# Editing a nanobody against the chemotaxis protein CheE

The nanobody covered a mostly helical surface of CheE, a chemotaxis protein from *Phenylobacterium*. On this surface, valine, leucine and methionine side chains lay among charged residues, histidines and a glutamine. All structures and binding effects described here were predicted by computation, and none was measured.

Target sequence: MTKANVFKYENRLAKSLVTKGGMTASEAIRTATAAVEQVRQPTLNEIDATLREIYELGERLRAGADPEALRAMYAAGNRVVAMAGVFGLAELGQAAYSLCELISRLQTSERHNWRMIEVHLDGLRLLRAPDEHSPEHRQAVLAGLRQVATSIG

Starting nanobody: EVQLVESGGGVVQPGGSLRLSCAASGFTASLIIDYWYRQAAGIERELIAAINVFGITTYVDSVKGRFTISRDNSENTMYLQMNSLRAEDTGLYYCARLSLVRSSGGRVKAYTSWGQGTLVTVSS

Residues are numbered sequentially along each chain, without an antibody numbering scheme. Every edit was made to the binder, starting from the running best.

## 1. G106D and A110K

The calculation strongly disfavored G106D with A110K, so the starting design remained the running best. In the binder's third binding loop, CDR3, Gly106 had grazed target Arg125, while Ala110 had rested against target His137 and made a backbone hydrogen bond to His133. The variant could not be placed reliably on CheE. Lysine may have been too long for the space beside the histidines, or the loop may have needed glycine's flexibility.

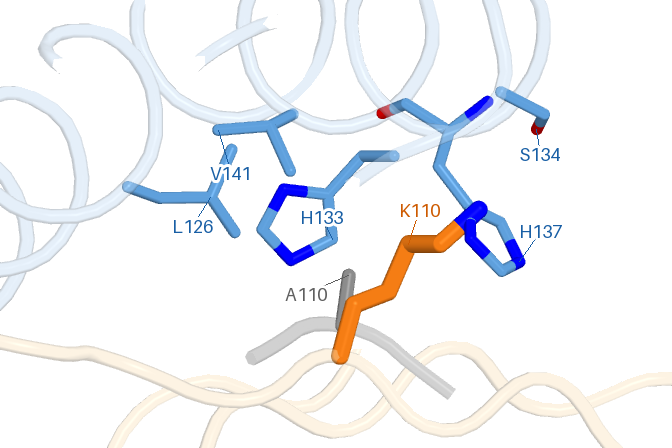
A110K overlaid on the earlier pose near target His133 and His137, with the old side chain gray, the new one orange and target residues blue. In every panel, a dashed line is a polar contact in that particular model; the text follows the consensus of the predictions, so the two can differ.

## 2. S30M and L98V

S30M with L98V was also heavily disfavored and was dropped. Binder Ser30, in CDR1, had hydrogen-bonded to target Asp122, and Leu98, in CDR3, had covered target Ala140 and Val141. No dependable pose emerged. Methionine lacks serine's hydroxyl and valine has less reach than leucine, so either edit could have removed a useful contact.

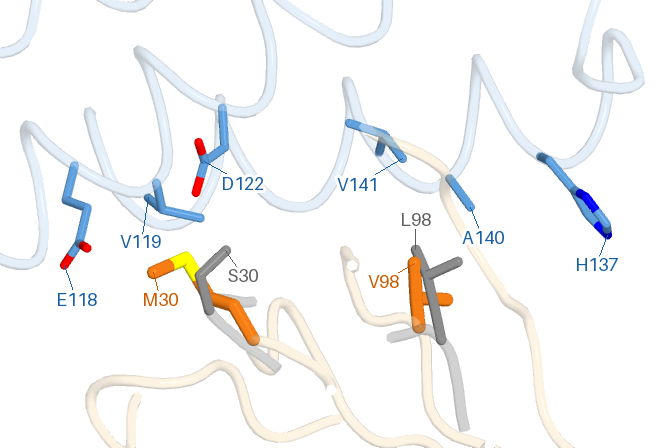
S30M and L98V with target Glu118, Val119, Asp122, His137, Ala140 and Val141.

## 3. V53S and R107K

V53S with R107K was favored by the calculation and became the running best. In CDR2, Ser53 only brushed target Arg115, as valine had. In CDR3, Lys107 kept the positive charge and the salt bridge to target Glu132. Binder Ala110 lost its backbone hydrogen bond to target His133. These contacts did not explain the gain, and neither edit could be credited alone.

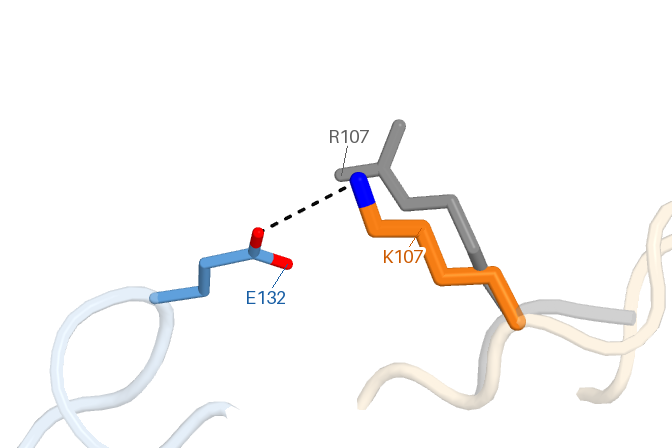
R107K beside target Glu132.

## 4. F54W and V108Y

Combining F54W and V108Y gave a strongly disfavored variant, which was set aside. Binder Phe54, in CDR2, had nestled among target Arg115, Met116, Val119 and Val148, a largely nonpolar patch. Val108, in CDR3, had lain against target Asp122, Arg125 and Leu126. Both replacements were bulkier and either may have crowded its site, although the variant's placement was too uncertain to show this.

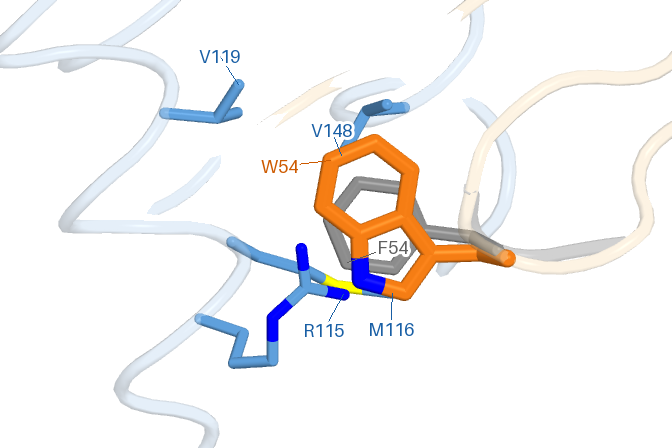
F54W overlaid on the earlier pose among target Arg115, Met116, Val119 and Val148.

## 5. V108A

The calculation favored V108A, and the edit was carried forward. Alanine still met target Asp122, Arg125 and Leu126, although the position's backbone hydrogen bond to target His133 disappeared. Binder Ser30 gained contact with target Glu118 and Val119, and binder Arg102 with target Arg125. A methyl group apparently sufficed here, and trimming the side chain may have let the loops settle closer to CheE.

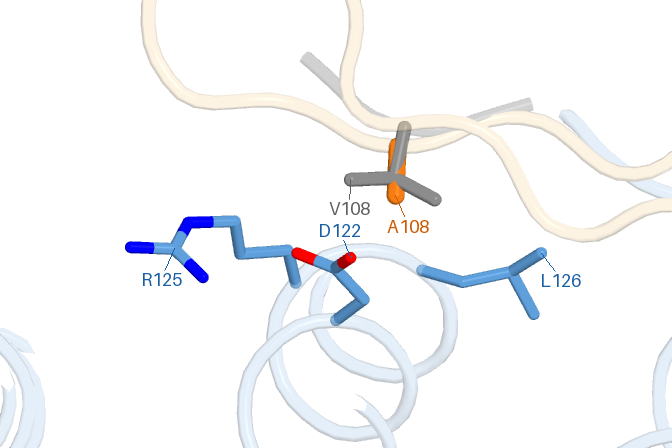
V108A against target Asp122, Arg125 and Leu126.

## 6. L31N and K109M

L31N with K109M was disfavored by a wide margin, leaving the running best unchanged. Leu31, in CDR1, had touched target Val119, and Lys109, in CDR3, had leaned on target His133. The variant had no trustworthy pose. Polar asparagine is a poor partner for valine, which offered one explanation, but the loss of lysine's charge may also have mattered.

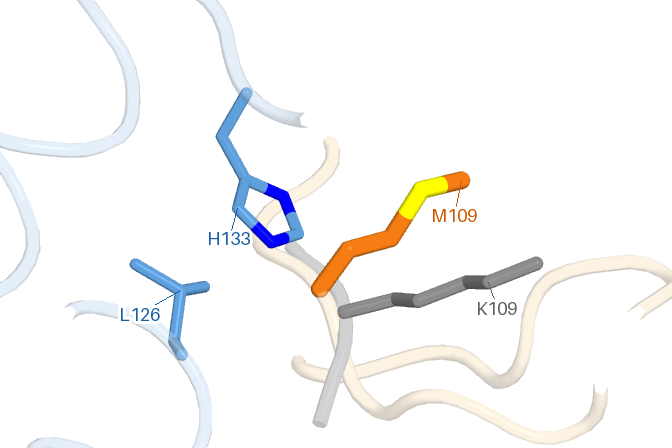
K109M overlaid on the earlier pose near target Leu126 and His133.

## 7. S53K and A110R

S53K and A110R together were strongly disfavored and were not kept. Binder Ser53 had been at the edge of target Arg115, while binder Ala110 had contacted target His137 and made a backbone hydrogen bond to it. The new contacts could not be established. Lysine may have been repelled by Arg115. Alternatively, position 110 may have lacked room for a long, charged side chain, which would also fit trial 1.

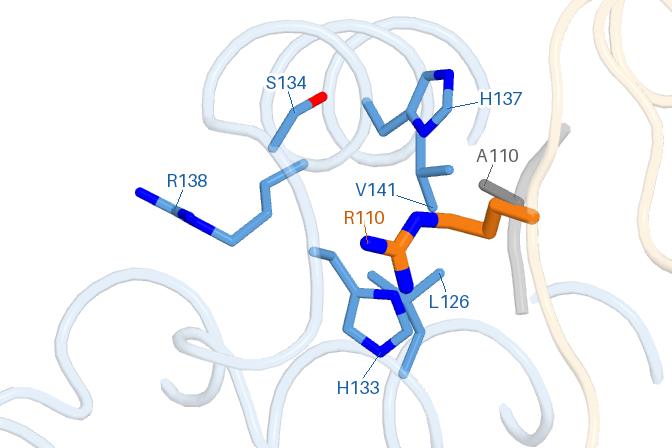
A110R overlaid on the earlier pose near target His133, His137 and Arg138.

## 8. L31F and F54L

The calculation sharply disfavored L31F with F54L, and the running best stood. Binder Leu31 and Phe54 had both touched target Val119, and exchanging their side chains left no reliable pose. The swap preserved the binder's composition, suggesting that this patch needed particular shapes in particular places as well as hydrophobicity.

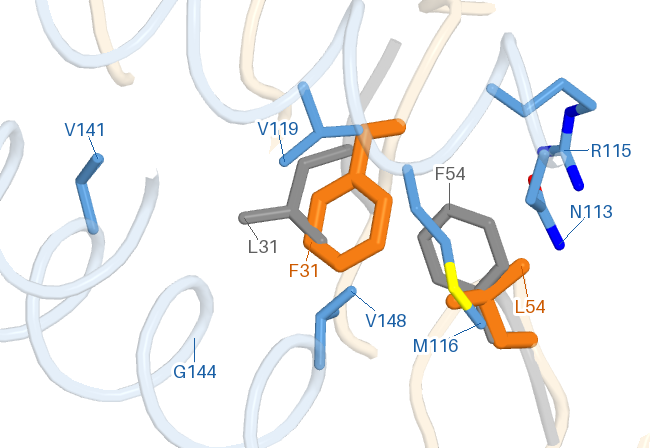
L31F and F54L overlaid on the earlier pose around target Arg115, Met116, Val119 and Val148.

## 9. F54L

On its own, F54L was strongly disfavored and was discarded. Leucine retained contact with target Arg115 and Met116 but no longer reached Val119 or Val148. Binder Ile56 picked up Val148, yet binder Ser30, Leu100 and Ala108 lost their respective contacts with target Val119, Val141 and Asp122. The broad phenyl ring probably spanned the patch and helped to seat the other loops.

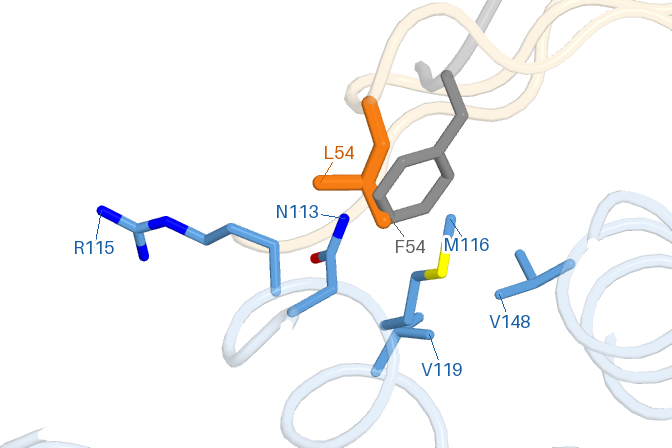
F54L with target Arg115, Met116, Val119 and Val148.

## 10. I56S and T58Q

I56S with T58Q, both in CDR2, was disfavored by the calculation and went no further. Binder Ile56 had lain across target Gln147 and Ser151, whereas serine only skimmed Gln147. Binder Gln58 preserved threonine's hydrogen bond to Gln147. The loss of isoleucine's bulk was the likelier cause, although the edits were not tested separately.

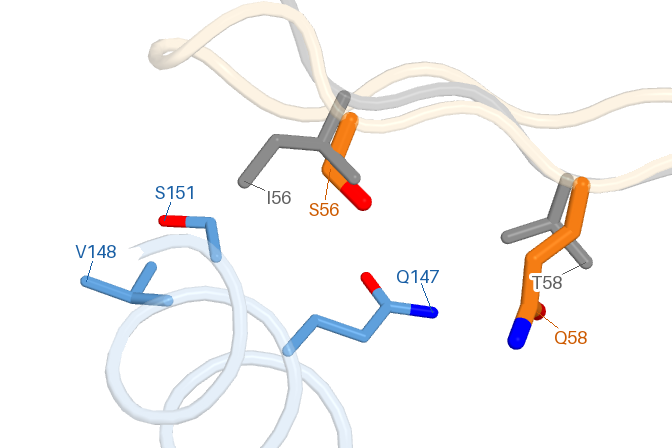
I56S and T58Q near target Gln147, Val148 and Ser151.

## 11. L98F and S99L

L98F with S99L was favored, and both edits entered the running best. Binder Leu98 had by then touched only target Ala140, while phenylalanine reached His137 and Val141 as well. Binder position 99 made no consistent target contact before or after. Elsewhere, binder Ser53 gained a backbone hydrogen bond to target Arg115, and binder Ala110 lost its bond to target His137. Wider coverage by the ring plausibly helped, but an indirect effect of Leu99 on the loop could not be excluded.

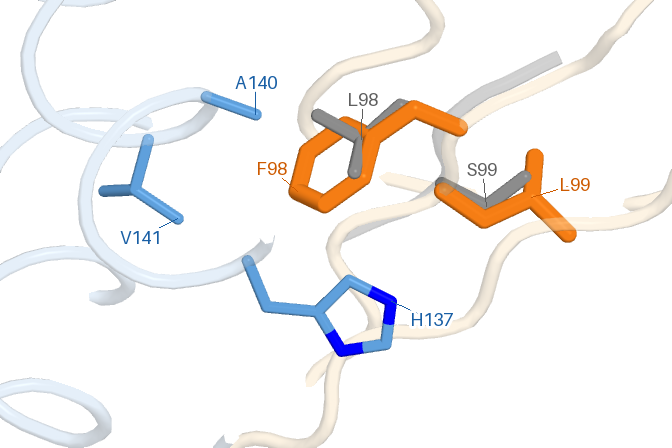
L98F and S99L with target His137, Ala140 and Val141.

## 12. F54Y

The calculation disfavored F54Y, so phenylalanine stayed. Tyrosine hydrogen-bonded to the backbone of target Arg115 and still touched Met116 and Val148, but gave up the close fit against Arg115 and Val119. Binder Ser53 also lost its backbone bond to Arg115. Accommodating the hydroxyl may have shifted the ring, at a cost that the new bond did not repay.

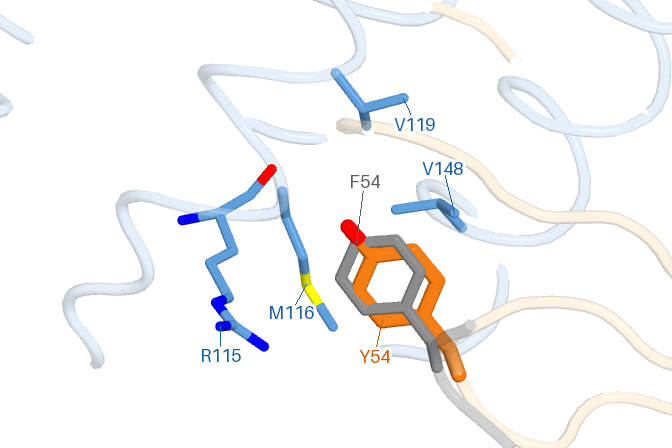
F54Y among target Arg115, Met116, Val119 and Val148.

## 13. F98P

F98P was heavily disfavored and was not retained. Binder Phe98 had covered target His137, Ala140 and Val141, and the proline variant could not be positioned with confidence. Proline removes the aromatic surface, restricts the backbone and lacks an amide hydrogen, so it may also have distorted the base of CDR3.

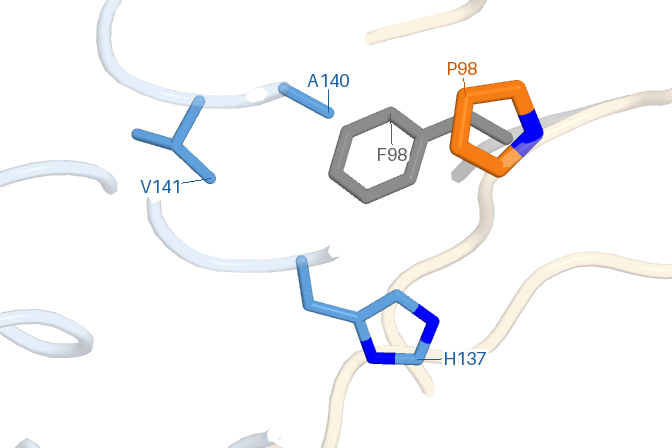
F98P overlaid on the earlier pose beside target His137, Ala140 and Val141.

## 14. F54L

Repeated on the newer running best, F54L was again strongly disfavored and dropped. This time leucine kept target Met116 and Val148 but lost Arg115 and Val119. As in trial 9, it covered only part of the patch, which suggested that it was too small to replace the ring.

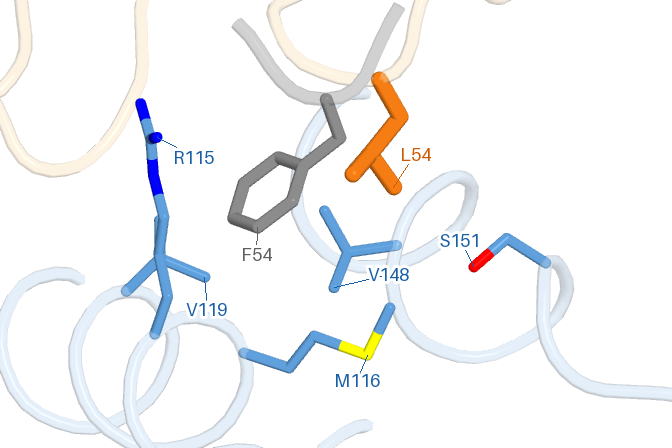
F54L near target Arg115, Met116, Val119, Val148 and Ser151.

## 15. F54Q

The calculation strongly disfavored F54Q, and the running best was unchanged. Binder Phe54 had bridged target Arg115, Met116, Val119 and Val148, whereas the variant yielded no credible pose. A flexible side chain ending in a polar amide was probably a poor match for this mostly nonpolar site.

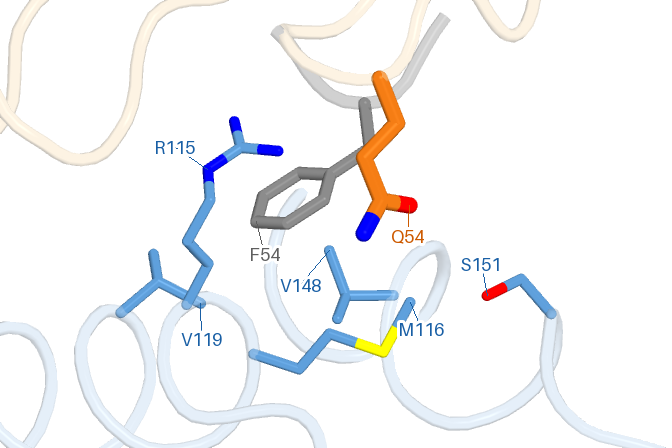
F54Q overlaid on the earlier pose among target Arg115, Met116, Val119 and Val148.

## What the predictions favored on CheE

The overall best design came from trial 11 and carried V53S, L98F, S99L, R107K and V108A. The calculation strongly favored it over the start and predicted its interface with confidence.

Final nanobody: EVQLVESGGGVVQPGGSLRLSCAASGFTASLIIDYWYRQAAGIERELIAAINSFGITTYVDSVKGRFTISRDNSENTMYLQMNSLRAEDTGLYYCARFLLVRSSGGKAKAYTSWGQGTLVTVSS

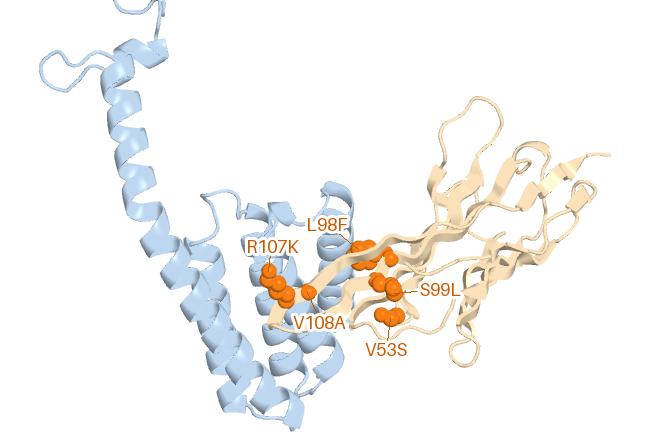
The final complex, with the target pale blue, the binder pale orange and the side chains that differ from the start as orange spheres.

The clearest predicted preference was for phenylalanine at binder position 54, spanning target Arg115, Met116, Val119 and Val148. Binder position 108, facing target Asp122, Arg125 and Leu126, did better with alanine than with valine. A large hydrophobic side chain at binder position 98 appeared to suit target His137, Ala140 and Val141, although Phe98 arrived together with Leu99.

Paired edits gave weaker support for keeping binder Ser30 as a hydrogen-bond partner for target Asp122, nonpolar binder Leu31 and Ile56 against target Val119 and Gln147, and a small binder residue at 110 beside target His137. The predictions argued against leucine, glutamine or tyrosine at 54 and proline at 98, and more tentatively against a bulky ring at 108 or a long, positively charged side chain at 110.